# Mutating a two-helix minibinder against a fish C-type lectin domain

The target is a C-type lectin domain-containing protein from Percomorphaceae, a large group of bony fishes.

Target sequence: TTGRATTLLERSGRWSSAGCDHRKPFFCYDDKLILIRENKTWEEALNYCRQTHHDLVTISNPHQQRWVQERAKNASTPFVWLGLQYGCAARLWLWVTDYVVCYERWASGGRTEACGMSAAMTTGGQHEWVSQRKNETFNFICIKH

Our 63-residue starting binder: DREIEELRKILQRLKRRLYRYELSKDDGKPPKVITKKEYRKLKRTIERLERLLEEEIRKEERQ

Modelled complex:
Amino acid sequence: TTGRATTLLERSGRWSSAGCDHRKPFFCYDDKLILIRENKTWEEALNYCRQTHHDLVTISNPHQQRWVQERAKNASTPFVWLGLQYGCAARLWLWVTDYVVCYERWASGGRTEACGMSAAMTTGGQHEWVSQRKNETFNFICIKH
Amino acid sequence: DREIEELRKILQRLKRRLYRYELSKDDGKPPKVITKKEYRKLKRTIERLERLLEEEIRKEERQ
């Protein structure tokens, strides 16, 4: 790998991260996170985030994981939805932003590759990802563009 | 077939991302959108999905 703090520099991950203030680059990702303490199915949560021109949160590196888990600690459900789902036709996990999954934080045995599954993060414990049926209702985290 | 169409849509989105990465040269701008590791995985994923799409098309043709 490049070892290039895929966290901060790739905070951008997008050189066009117009929503990031160059004066505070290392806090840019954290400033974009919004915990929504409402119980919604995965599809409802995705739609909710997108109605405000955001998306369900994506996590591409350990630094982003740490920021997201800090928000998750304040949730009122045992999991929060992430913007990651199992593509039934594609037979693989994909972020809703069309990034392939490279960084992973699955709980041991927690990944279920089956239609109708999306990923959620535990709000306590190790803050690992666990497959959950999309019809479950949890709090969720949006991320601003 | 819905699966074939869905695979085509996913492939289109992934290929668009790959193309943008390959074109990104960025004098004086922020770093690349994805890392080299992510780029390699994107390529492998596209190849996997292309093979899957081919298989699904062959199944449809034999029905």

The site runs from target A89 and A90, through strand residues R91, L92 and L94, into a loop spanning T97 to E104. The binder meets it with two helices and their connecting loop. All structures and binding changes here come from computer modelling, not measurement.

A script picks the mutations. Each design is built on and compared with the baseline, the best design so far.

## 1. What does R20E + I34H do?

Binder R20, in helix 1, has no steady target contact. I34, in the loop, rests against target Y99.

Prediction: The modelled interaction gets stronger, and both mutations enter the baseline. H34 still meets Y99, and E20 makes no lasting contact. Binder I10 loses target L94, while binder R17 loses hydrogen bonds to Y99 and the D98 backbone. These contacts don't explain the gain.

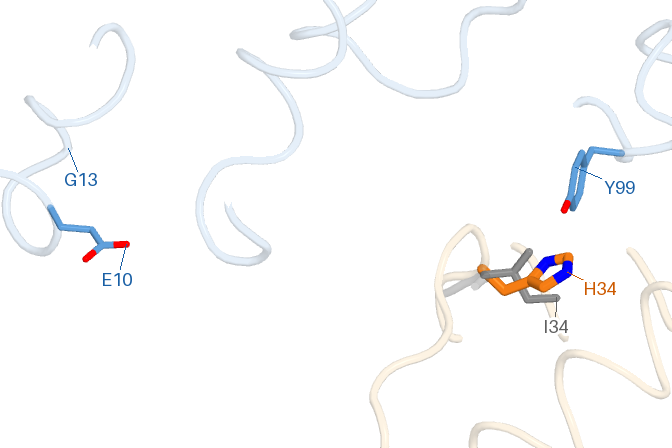
I34H near target Y99, with the old side chain gray, the new one orange and target residues blue. The close-ups each come from a single predicted structure, whose polar contacts are dashed; only those that persist from model to model count as bonds in the text.

## 2. How does K41L + L42Y fare?

Both helix 2 residues touch target V100. K41 also lies against V101 and hydrogen-bonds to its backbone.

Prediction: Computed binding goes down. L41 touches target V100 and C102, and Y42 touches Y99 and V100. Leucine's side chain cannot hydrogen-bond, so losing the V101 bond may be the cost, though the bulkier tyrosine could contribute.

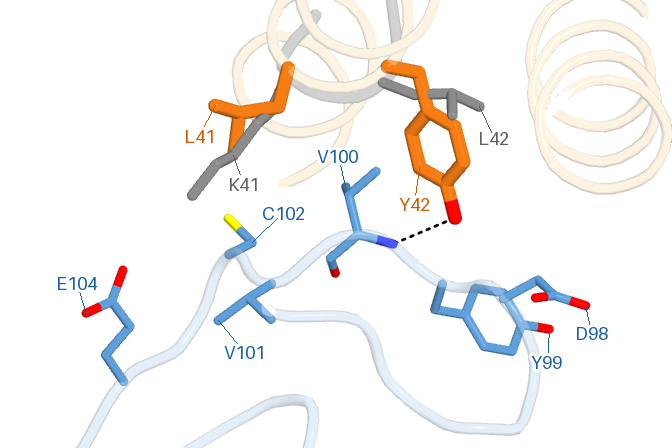
K41L + L42Y beside target Y99, V100, V101 and C102.

## 3. What happens with R17P + L52F?

In helix 1, R17 hydrogen-bonds to the target's T97 backbone and leans on D98 and Y99. In helix 2, L52 covers target A90 and R91.

Prediction: The pair is predicted to weaken binding sharply. P17 keeps only D98, and F52 only R91. Target R91 also loses its backbone hydrogen bond from binder R48 and its salt bridge with binder E56. Proline probably strains the helix, and phenylalanine may crowd the other end of the site.

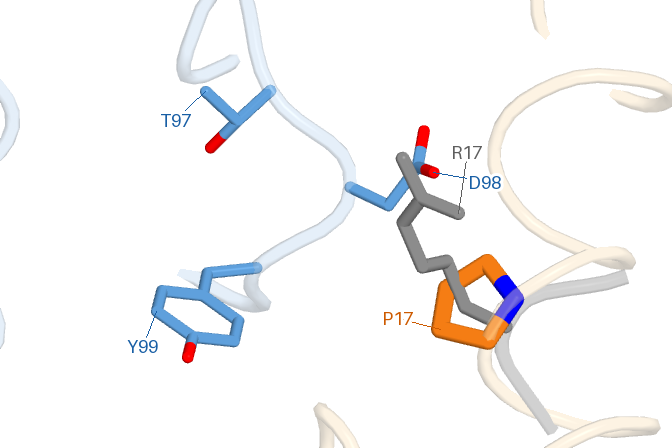
R17P with target T97, D98 and Y99.

## 4. What comes of E3Y + H34I?

Binder E3, early in helix 1, touches target A89. H34, against target Y99, reverts to isoleucine.

Prediction: Computed binding holds steady, so the baseline stays. Both replacements keep the same partners. This hints that histidine mattered little in design 1, although E3Y could mask a loss.

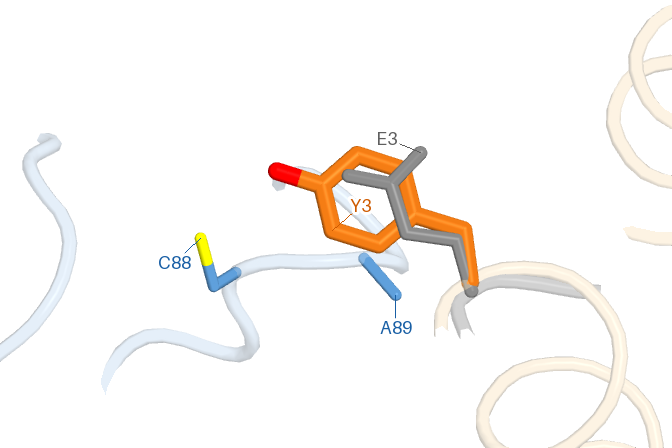
E3Y next to target C88 and A89.

## 5. Where does E20D + L42F + L52K lead?

Binder E20 has no regular partner, L42 sits on target V100, and L52 contacts target A90 and R91.

Prediction: The modelled interaction gets weaker. D20 stays unengaged and F42 adds Y99, but K52 loses A90, and binder E56 again loses its salt bridge. Lysine beside the positive target R91 is a plausible culprit, though it is not tested alone.

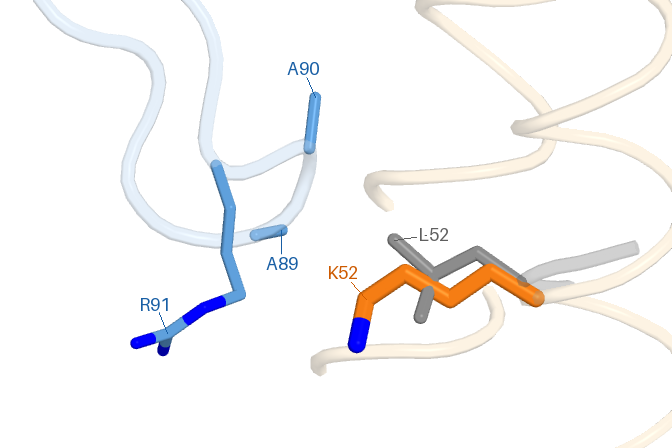
L52K by target A89, A90 and R91.

## 6. Does K37R matter?

Binder K37, in helix 2, only grazes target C102.

Prediction: Computed binding hardly moves, and the mutation is not kept. Arginine preserves the positive charge and makes the same faint contact.

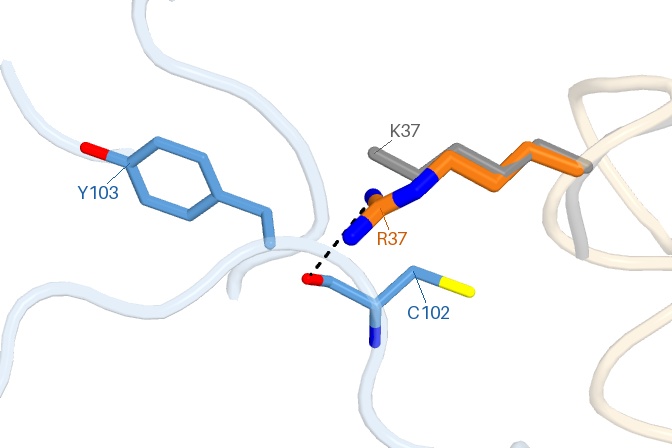
K37R near target C102 and Y103.

## 7. What about E5D + L14Y + K37R?

In helix 1, E5 has no steady target contact, and L14 just brushes target L94 and D98. K37 skims target C102.

Prediction: This trio is predicted to strengthen binding and becomes the baseline. Y14 settles against D98 and R37 against C102, while D5 stays free. Binder K41 and L52 lose some packing, on target V101 and R91 respectively. Since K37R alone changed little, tyrosine's longer reach is the likeliest explanation, but it is not isolated.

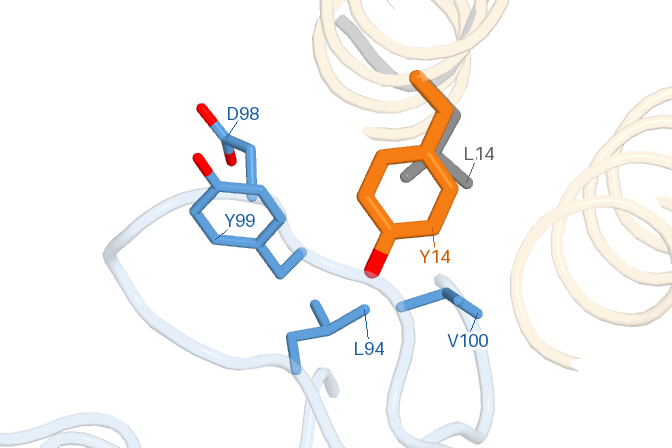
L14Y among target L94, D98, Y99 and V100.

## 8. How does R16N + T45F + R48F turn out?

Binder R16, in helix 1, lacks a steady partner. In helix 2, T45 touches target V100, while R48 lies on target L92 and hydrogen-bonds to the R91 backbone.

Prediction: Computed binding goes down steeply. N16 remains unengaged, both phenylalanines contact L92, and F45 keeps V100. The binder shifts, losing hydrogen bonds to the target backbone at R91, T97 and V101, though gaining one at D98. Rings one helical turn apart may be too bulky here.

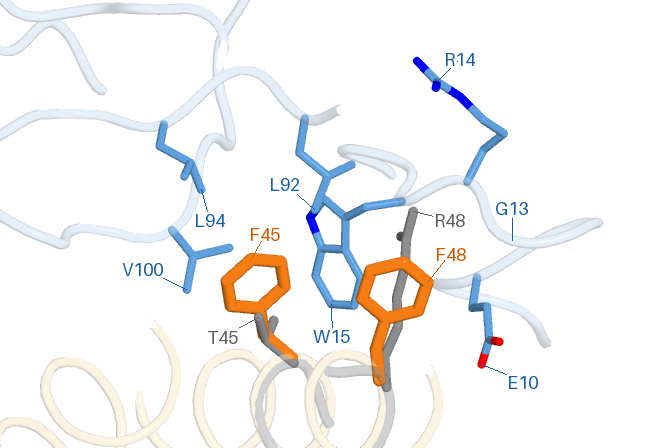
T45F + R48F near target L92, L94 and V100, with the old binder laid onto the new pose.

## 9. What does R17K change?

Binder R17 contacts target D98 and Y99 and hydrogen-bonds to the T97 backbone.

Prediction: The modelled interaction is about as strong as before, leaving the baseline in place. K17 keeps only D98, and binder V33 picks up Y99. Arginine's hydrogen bond appears dispensable.

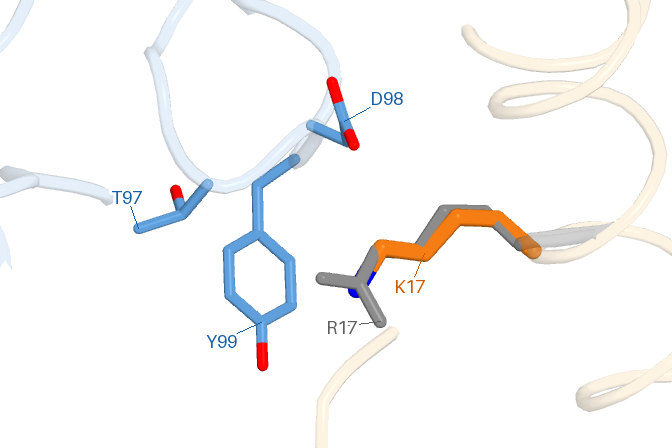
R17K alongside target T97, D98 and Y99.

## 10. How does Y14W + R17K compare?

Binder Y14 rests on target D98, and R17 spans target T97 to Y99.

Prediction: Computed binding drops. W14 trades D98 for L94, K17 touches only D98, and the binder changes position. R17K alone was neutral, which points to tryptophan, whose larger ring may not fit the same seat.

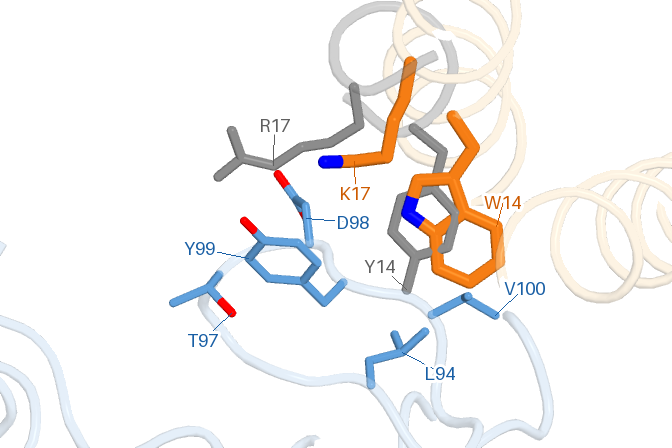
Y14W + R17K with target L94, T97, D98 and Y99.

## 11. What is the effect of Y14R + K32D?

Binder Y14 lies against target D98. K32, in the loop, has no lasting contact.

Prediction: These mutations are predicted to weaken binding. R14 touches D98, forms a salt bridge with it and hydrogen-bonds to its backbone, yet binder L42 loses target V100. D32 stays unengaged. Exposed salt bridges often yield little because they compete with water, and the new negative charge at 32 might also hurt.

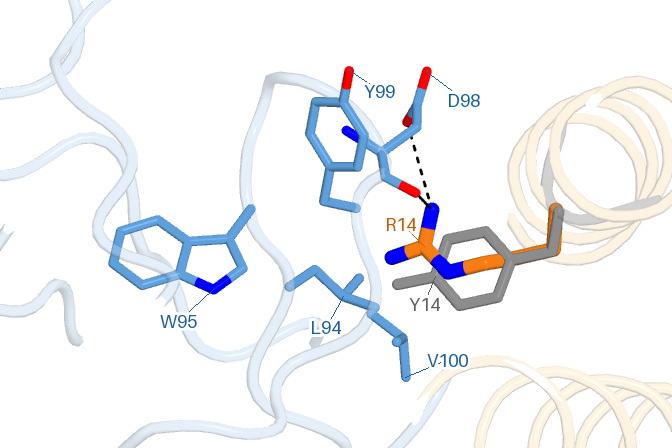
Y14R near target L94, D98 and V100.

## 12. How does L42R play out?

Binder L42 makes a hydrophobic contact with target V100.

Prediction: Computed binding is essentially unchanged, and leucine stays. R42 holds V100, probably through its carbon stem, and hydrogen-bonds to the target's D98 backbone. Binder L52 regains R91 while R17 loses Y99, so the changes may cancel.

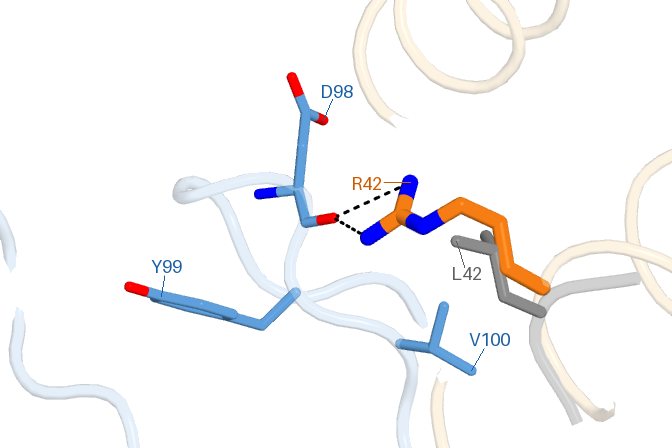
L42R beside target D98, Y99 and V100.

## 13. What follows from E3A + R17M?

Binder E3 touches target A89. R17 lies along target D98 and Y99, bonded to the T97 backbone.

Prediction: The modelled interaction stays level, so neither is kept. A3 scarcely reaches A89, and M17 retains D98 and Y99 without the hydrogen bond. Binder Y14 loses D98, but K32 forms a salt bridge with it and R13 bonds to the target's W95 backbone. Position 17 seems not to need a charge.

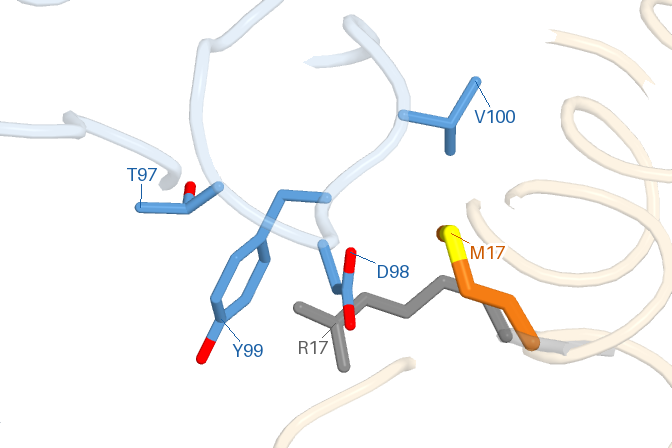
R17M with target T97, D98 and Y99.

## 14. What does I10L + E38F bring?

In helix 1, I10 contacts target L94. In helix 2, E38 contacts target C102.

Prediction: There is no clear change in computed binding, and the baseline stands. L10 keeps L94, while F38 keeps C102 and adds target S60. This edge of the site apparently has room for a ring without rewarding it.

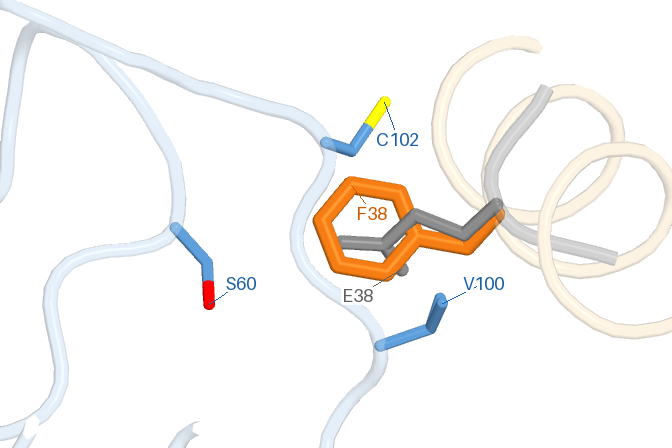
E38F near target S60, V100 and C102.

## 15. What happens with L7M + R17W?

Binder L7, in helix 1, covers target A89 and A90. R17 engages target T97, D98 and Y99.

Prediction: The modelled interaction gets much weaker. M7 only skims the alanines, and W17 keeps just D98. The binder moves, and despite a new salt bridge from its K41 to target E104, it loses packing from Y14 on D98, K41 on V100 and R48 on L92. Tryptophan's bulk may force the move, though methionine could share the blame.

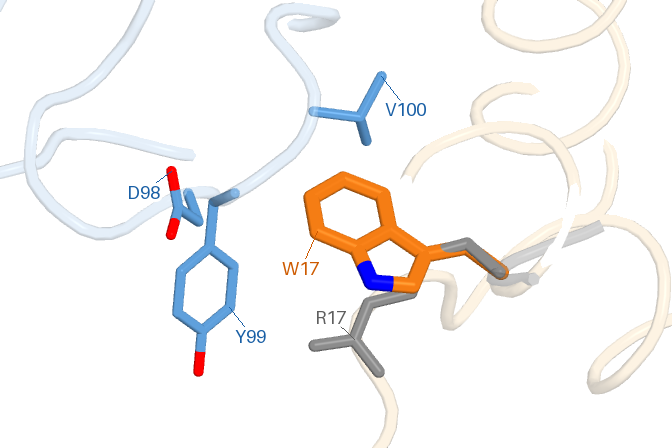
R17W by target D98, Y99 and V100, with the old binder laid onto the new pose.

## 16. Where does L7I + K32T + R48V land?

Binder L7 touches target A89 and A90, and K32 has no steady partner. R48 meets target L92 and bonds to the R91 backbone.

Prediction: Computed binding is much the same, and nothing carries forward. I7 keeps only A89, while T32 and V48 make no steady contact. New contacts from binder Y14 to target V100 and binder H34 to target N61 may compensate. R48 looks replaceable, so its loss alone probably doesn't explain design 8.

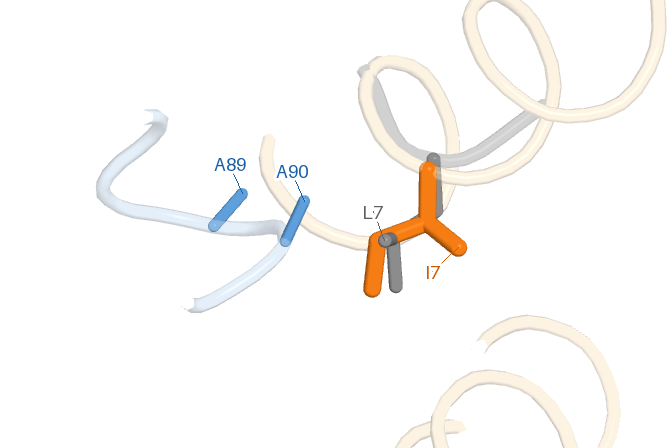
L7I next to target A89 and A90.

## 17. Does E6L make a difference?

Binder E6, in helix 1, sits against target A89.

Prediction: The modelled interaction neither gains nor loses appreciably, so glutamate stays. L6 still touches A89, although the binder shifts, with R17 bonding to the target's D98 backbone and L52 reaching R91. A small alanine may offer leucine little to bury.

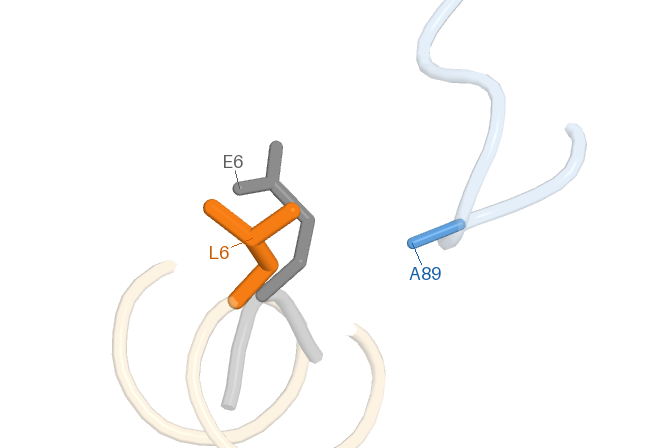
E6L beside target A89.

## 18. What does R17Q do?

Binder R17 hydrogen-bonds to the target's T97 backbone and presses on D98 and Y99.

Prediction: Computed binding goes up, and R17Q joins the baseline. Q17 gives up those contacts and hydrogen-bonds to the D98 backbone. Binder K32 takes over the T97 bond, and L52 regains target R91. The shorter polar side chain may satisfy the backbone while leaving room for K32, a combination that lysine and methionine did not produce.

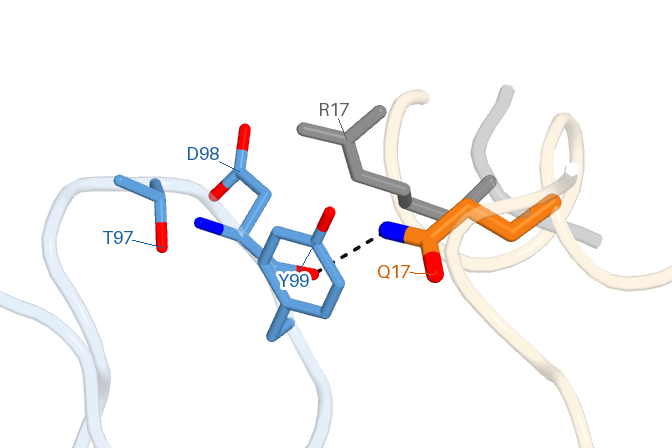
R17Q with target T97, D98 and Y99.

## What this target wants

The best binder is design 18, carrying E5D + L14Y + R17Q + R20E + I34H + K37R. Its interface is confidently modelled, and its predicted binding is far stronger than the start's.

Final sequence: DREIDELRKILQRYKRQLYEYELSKDDGKPPKVHTKREYRKLKRTIERLERLLEEEIRKEERQ

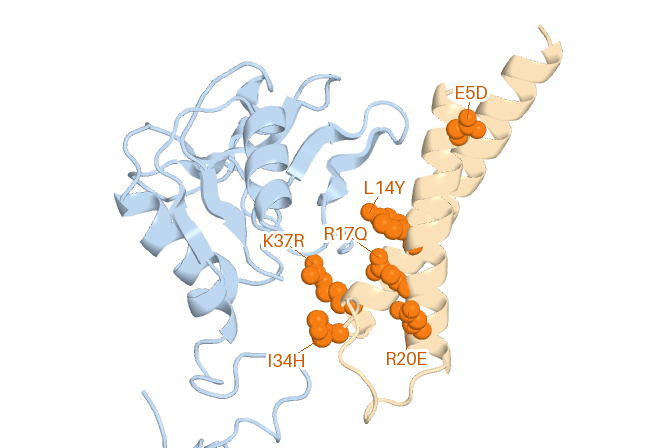
The final complex, with the target pale blue, the binder pale orange and side chains that differ from the start as orange spheres.

Around target D98, the predictions favor tyrosine at binder position 14 and glutamine at 17, with R13 supplying a salt bridge and K32 reaching the T97 backbone. Only glutamine's benefit is shown by a lone mutation. Designs with tryptophan or arginine at 14, or proline or tryptophan at 17, all fare worse.

Along target V100 and V101, the predictions favor keeping binder K41 for its backbone hydrogen bond, and a non-aromatic side chain such as leucine or arginine at 42. At target A89 to L92, the best design retains leucines at binder positions 7, 49 and 52, with E56 pairing with target R91. Positions 3, 6, 37 and 38 seem tolerant.

The main thing to avoid appears to be bulk along helix 2: every design with an aromatic ring at 42, 45, 48 or 52 has weaker computed binding, though each also carries other mutations.